# Designing a minibinder against RsfS

The target is the ribosomal silencing factor RsfS from Alphaproteobacteria.

Target sequence: MPKNHFLSLILETLKNDKAENTVAIDLNGKTNIADYMVITSGSSRRKIIAMAEHLQKTIKSTGIKKISVEGGAECDWVLLDAGDIIIHLFRPEIRDFYKLEKIWMTPQSKIVEGSNHQ

Starting minibinder: SPFIREAIEHLKKNKKKVPPHQKSLIRYFIKLLKRMVSKMEESGEYSKEDIEAAKELKNLFEEKLN

Backbone model:
């Protein structure tokens, strides 16, 4: 599956789940951790857990067998490592506390606008 | 990179301790930063200043665990 298609599938899944303020950061030329980092927000821990479960099913449907998941059901921050793409699901206040997107953003970064904005 | 230095300045201003339930996530992220630093050192493509900034960022996340 082409990398752009895989990213699009993840972003569409998040859009359908009404994830908030989704950004995708192209990591090529910045780090070798992954090709993309996706950072998004959910309005509650329960919504974040549901989005994480939906993302895992979607990622596995592409043939990817191993996904590392940190944070689990009781975290207000969940990380999914799908190899080429790393996804962060945050409660908004936790996202603002860490500001992880600043680590890898440049003026040239390509950012995908989320379906919701606030 | 100028964005690494911005992240360092933000984390220095933010003294709040990490809640216990987030510590595993911070540890995982520190592992990612360690891999980044190792790759930078091995490649030879990065200045000493860039490598030291990346190490400082990693150290700041490690301090958040205390």
């Amino acid at each position: 599956m082409p990398k752009n298609h895989f990213l699009s599938l993840i972003l569409e899944t998040l859009k359908n789940d009404k994830a908030e303020n989704t950004v995708a950061i192209d990591l090529n030329g910045k780090t070798n951790i992954a090709d993309y980092m996706v950072i998004t927000s959910g309005s509650s821990r329960r919504k974040i857990i549901a989005m994480a479960e939906h993302l895992q099913k979607t990622i596995k449907s592409t043939g990817i067998k191993k996904i590392s998941v940190e944070g689990g059901a009781e975290c207000d921050w969940v990380l999914l490592d799908a190899g080429d793409i790393i996804i962060h699901l945050f409660r908004p206040e936790i996202r603002d506390f860490y500001k992880l997107e600043k680590i890898w953003m440049t003026p040239q970064s390509k950012i995908v606008e989320g379906s919701n904005h606030q | 990179s100028p964005f690494i230095r911005e992240a360092i300045e933000h984390l220095k201003k933010n003294k709040k301790k990490v809640p216990p339930h987030q510590k595993s996530l911070i540890r995982y992220f520190i592992k990612l930063l360690k891999r980044m630093v190792s790759k930078m050192e091995e490649s030879g493509e990065y200045s000493k200043e860039d490598i030291e900034a990346a190490k400082e960022l990693k150290n700041l996340f490690e301090e958040k665990l205390n």

All structures and binding changes described here are computed predictions, and none has been checked by experiment.

## The binder's N-terminus and helix 2

P2V leaves predicted binding about the same as in the starting design. Neither proline nor valine keeps a steady contact with the target from this N-terminal loop position, so the mutation has little to act on. It is not kept.

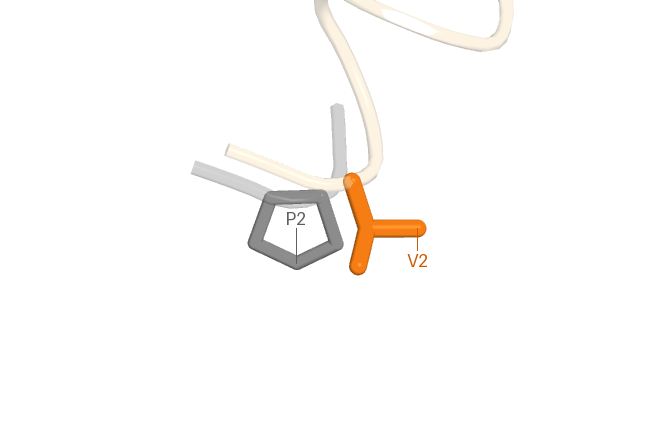
P2V, with no target residue near enough to draw; in the close-ups, old side chains are gray, new ones orange and target residues blue. Here and below, any dashes link polar atoms that lie close in one sampled model; the description keeps to bonds found in a majority of the models.

L32I+R35I, in helix 2, is also predicted to bind about as well as the start and is set aside. Binder residue 32 stays against target I33 but trades target I86 for W104. Binder R35 only grazes target I33, whereas isoleucine rests against both T31 and I33. The added nonpolar contact brings no net benefit in this pair.

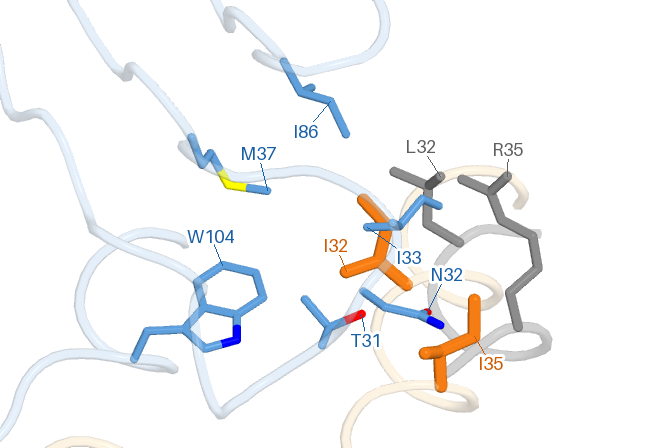
L32I+R35I beside target T31, I33, I86 and W104.

With L32M, predicted binding again holds level. Methionine meets target I33 and I86 just as leucine does, which suggests that this greasy patch accepts either shape. The binder retains leucine.

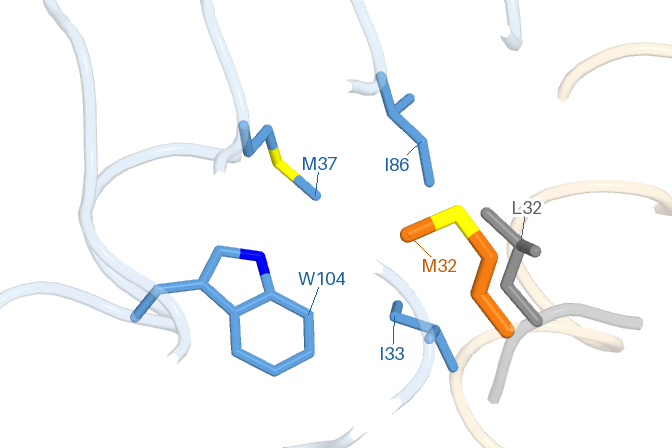
L32M near target I33, M37, I86 and W104.

K39R+F61M is predicted to bind more weakly than the start and is dropped. Binder K39 only brushes target N32, while binder F61, in helix 3, lies against target Y98 and L100. The variant cannot be placed reliably on the target, so its contacts are unknown. Losing the aromatic ring is a plausible cause, but the two mutations are not separated.

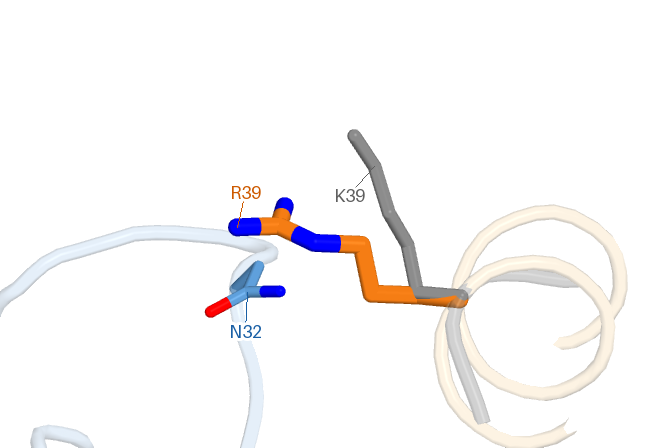
K39R near target N32, with the variant laid onto the earlier design's pose.

F3L makes no appreciable difference to predicted binding. In the binder's N-terminal loop, phenylalanine covers target M105, T106 and P107, while leucine reaches only M105. The wider coverage seems to add little, and the starting sequence remains the best design so far.

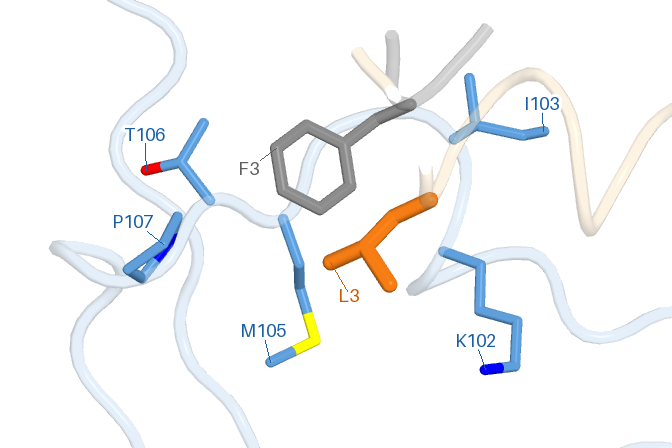
F3L alongside target M105, T106 and P107.

## The loop between helices 1 and 2, and its flanks

K16R+H21S is predicted to bind more tightly and becomes the best design so far. Arginine leans on target F97 as lysine did. Binder H21 made a hydrogen bond to target D76, whereas the smaller serine only skims E74.

Nearby, binder S24 gains a hydrogen bond to target E70 and binder L11 meets target Y98, while binder Q22 loses its contacts with target D76 and Y98. The loop may be settling into a better fit, though neither mutation can be credited alone.

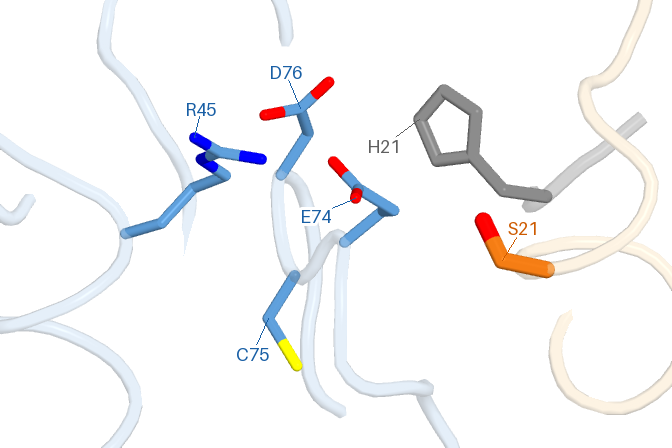
H21S among target R45, E74, C75 and D76.

Adding R16F+L25R gives a variant predicted to bind more weakly, with no dependable binding geometry. The mutations replace the binder arginine beside target F97 and the helix 2 leucine that sits against target E70, W77, V78 and L79. A long, charged side chain may be hard to fit on that largely nonpolar surface, but R16F could also contribute. Both are discarded.

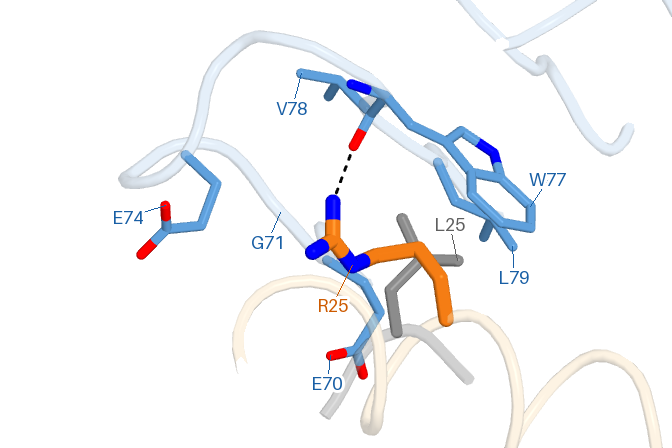
L25R facing target E70, W77, V78 and L79.

L11V, in helix 1, is likewise predicted to bind more weakly and is not kept. Leucine reaches target Y98, and with valine the complex can no longer be modelled with confidence. Valine is shorter and less suited to helices, so it may lose that contact or unsettle the binder's fold.

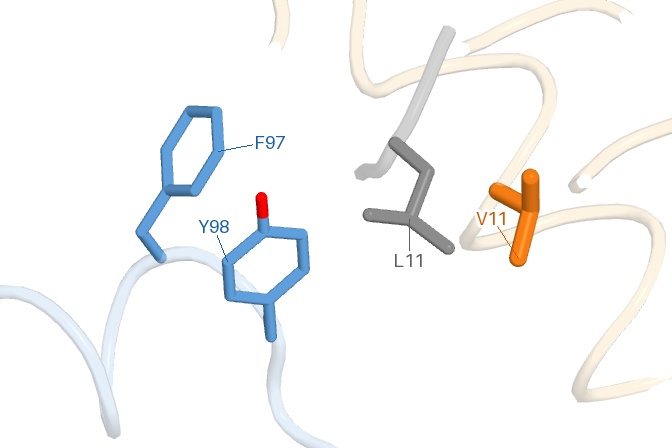
L11V next to target F97 and Y98.

L25A is predicted to bind much more tightly and is carried forward. Where leucine spread across target E70, W77, V78 and L79, alanine touches only W77. Binder S21 now lies against target E74 and forms a hydrogen bond with D76, and binder A7 meets target K102, although binder S24 loses its bond to target E70.

A likely reading is that leucine crowds this spot and a smaller side chain lets the surrounding interface seat better. A residue with many contacts does not necessarily fit well.

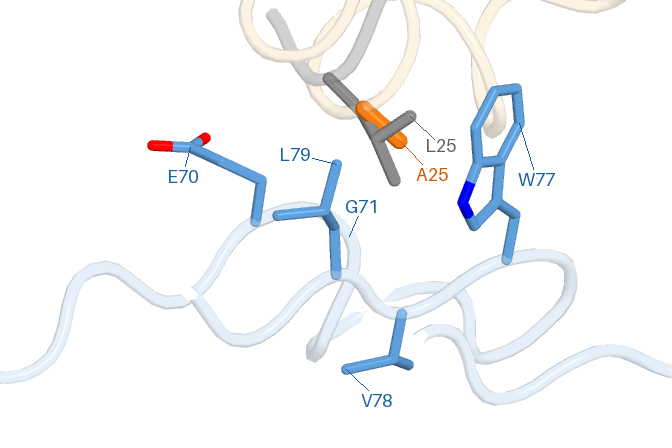
L25A opposite target E70, W77, V78 and L79.

## Helix 3 and the outer loops

Y46R+F61W is predicted to bind about as well as the best design so far and is not adopted. Arginine keeps the hydrogen bond from binder loop residue 46 to the backbone of target K30 and adds one to that of G29. Tryptophan extends the helix 3 contact from target Y98 and L100 to W77. Losses elsewhere, including the bond from binder S21 to target D76, may cancel these gains.

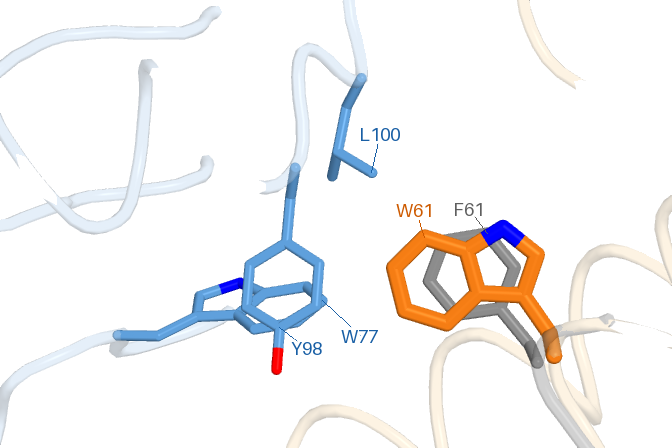
F61W against target W77, Y98 and L100.

With I4N, the binder is predicted to bind more tightly, making this the new best design so far. Isoleucine simply rests on target I103. Asparagine preserves that contact and forms hydrogen bonds to the backbone of target K102 and M105, while its own backbone bonds to that of I103. Binder P2 also reaches target K30, and binder F3 meets target W104.

An amide side chain can both donate and accept hydrogen bonds, which probably lets it fasten the binder's N-terminus to this exposed target backbone.

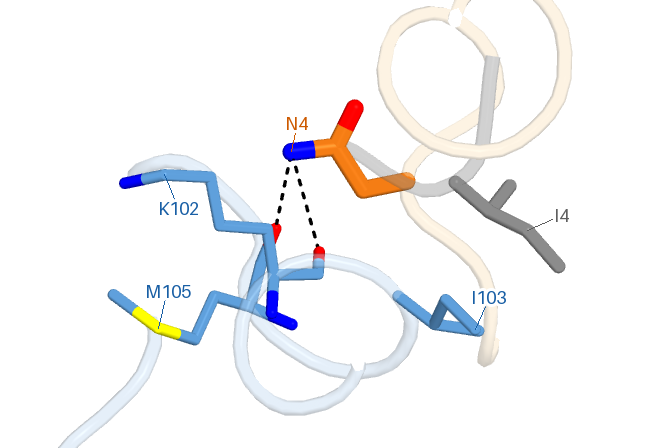
I4N beside target K102, I103 and M105.

## Around target W77, F97 and Y98

N14S has no clear effect on predicted binding and is left out. In the loop after helix 1, serine touches target F97 as asparagine does, so either small polar residue appears adequate.

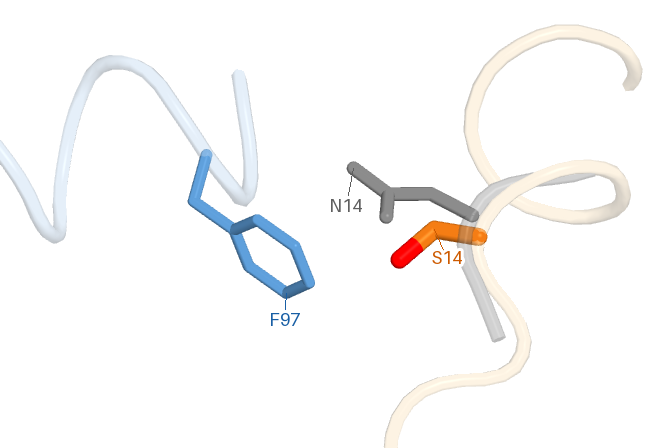
N14S next to target F97.

Q22A is predicted to bind more weakly. In the best design so far, this binder loop glutamine lies along target I94 and Y98 and makes a hydrogen bond to Y98. Alanine gives up these contacts and touches target W77 instead, and binder K64 also loses touch with target Y98. The position seems to need both reach and a polar tip, so glutamine stays.

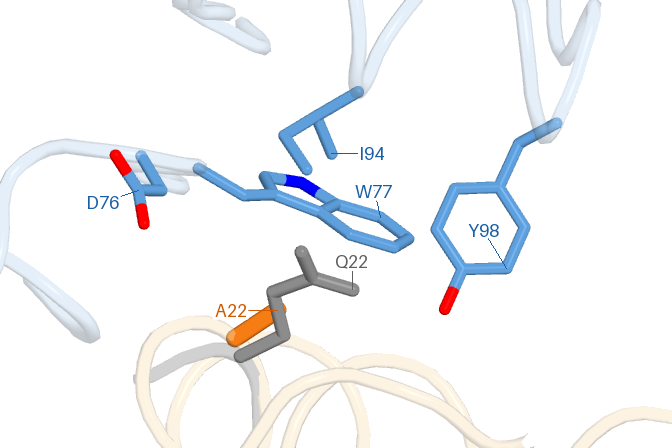
Q22A among target D76, W77, I94 and Y98.

The helix 2 variant A25G+Y28L is also predicted to bind more weakly and is dropped. Glycine makes only glancing contact with target W77 and L79. Binder Y28 forms hydrogen bonds to target S68 and D81 while lying across E70 and L79; leucine stays on this strand surface but cannot make those bonds. The missing hydroxyl, the lost alanine methyl and glycine's tendency to loosen helices could each play a part.

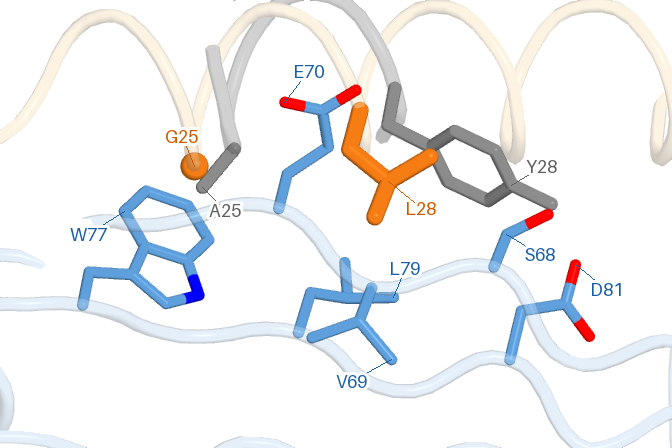
A25G+Y28L over target S68, E70, W77, L79 and D81.

## The binder's loops and the start of helix 2

Predicted binding is essentially unchanged by Y46E, which is not kept. Here the binder tyrosine makes only light contact with target K30 and T31. Glutamate finds no lasting partner despite the nearby lysine, a reminder that neighboring opposite charges need not pair.

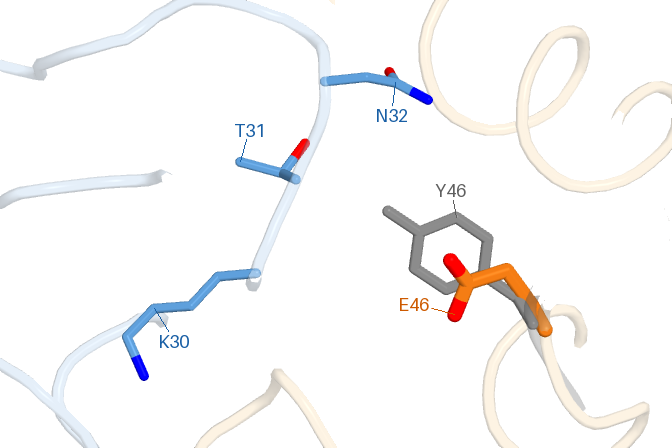
Y46E near target K30, T31 and N32.

R16G, too, is predicted to bind about as well as the best design so far and is passed over. Glycine gives up the binder arginine's contact with target F97 at no evident cost. This hints that H21S mattered more in the earlier K16R+H21S pair, although it is never tested alone.

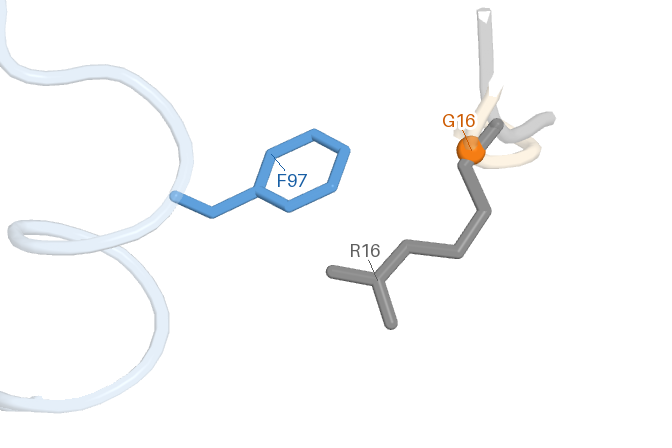
R16G beside target F97.

A25V leaves predicted binding where it is, so alanine remains. Valine touches target E70 and L79 as well as W77, while neighboring binder residues shift: S21 swaps its hydrogen bond to target D76 for one to the E74 backbone, and Q22 stops resting against target Y98. The site apparently has room for a little extra bulk but does not reward it.

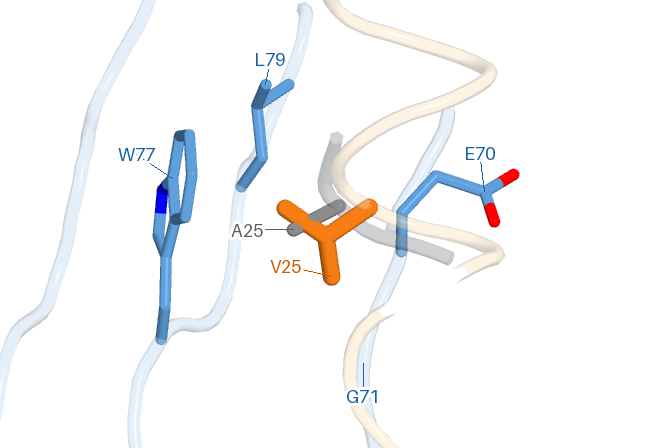
A25V facing target E70, W77 and L79.

For R16M+I26V, the prediction is again no real change, and the pair is not adopted. Methionine takes over the contact with target F97, and valine in helix 2 still reaches target W77. Both replacements seem to do the same jobs as the residues they replace.

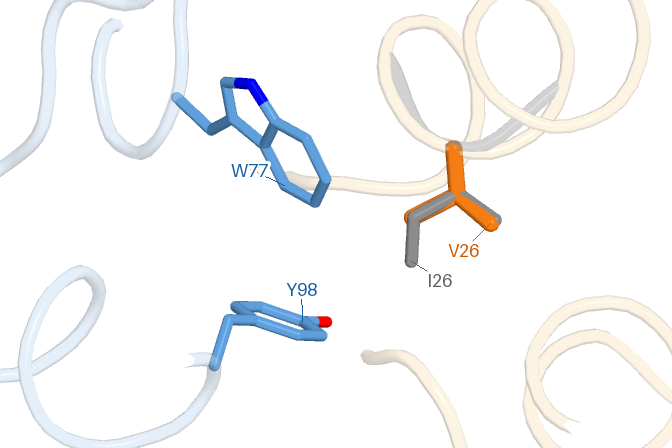
I26V near target W77 and Y98.

P2V+Q22E is predicted to bind more tightly than the best design so far and is kept. Valine touches target K30 as proline does. Glutamate preserves glutamine's contacts with target I94 and Y98, including the hydrogen bond to Y98. Binder S21 shifts from target E74 to C75 and gains a backbone-to-backbone bond with D76, and binder F3 meets target I103.

A carboxylate may accept the tyrosine's hydrogen bond more strongly than an amide, but the contacts do not settle the cause. P2V was neutral in the starting design, yet position 2 did not touch the target then, so either mutation could contribute.

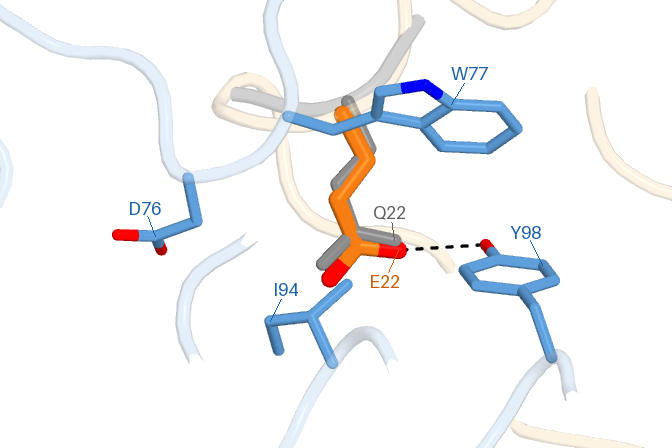
Q22E among target D76, W77, I94 and Y98.

## The whole interface

The best design overall carries P2V+I4N+K16R+H21S+Q22E+L25A. It is predicted to bind much more tightly than the starting design, and its interface is modelled with confidence.

Final sequence: SVFNREAIEHLKKNKRKVPPSEKSAIRYFIKLLKRMVSKMEESGEYSKEDIEAAKELKNLFEEKLN

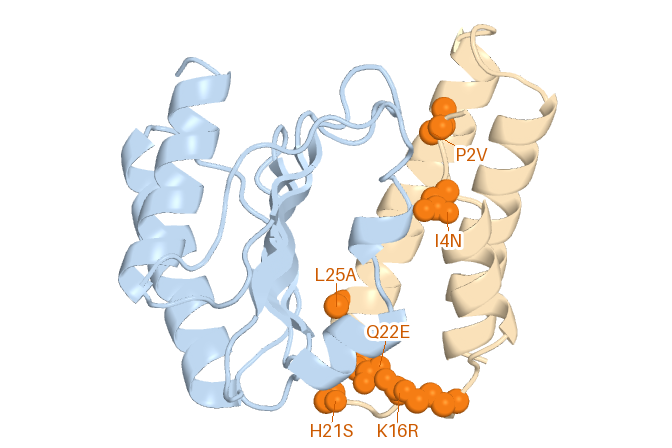
The final complex, with the target pale blue, the binder pale orange and the side chains that differ from the start as orange spheres.

The predictions favor a binder whose helix 2 fits closely against the target strands around W77 and L79. Binder position 25 does best with a small nonpolar residue, alanine or valine, in place of leucine. Tyrosine at binder position 28 supplies hydrogen bonds to target S68 and D81. Binder F29 lies against target L79, H88, L100 and W104, though it is never varied.

Around this core, the predictions favor well-placed polar groups. Asparagine at binder position 4 grips the target backbone from K102 to M105, and serine at 21 bonds to target D76. Position 22 suits a longer side chain that can form a hydrogen bond with target Y98, with glutamate in the best design. That same target tyrosine is also met by binder L11 and by an aromatic ring at binder position 61.

Binder positions 3, 14, 16, 32 and 46 tolerate some substitution with little predicted effect. The changes to avoid are shortening L11 to valine or residue 22 to alanine, and restoring leucine at 25. Arginine or glycine at 25, leucine at 28 and methionine at 61 also look unfavorable, with less certainty because each appears only alongside another mutation.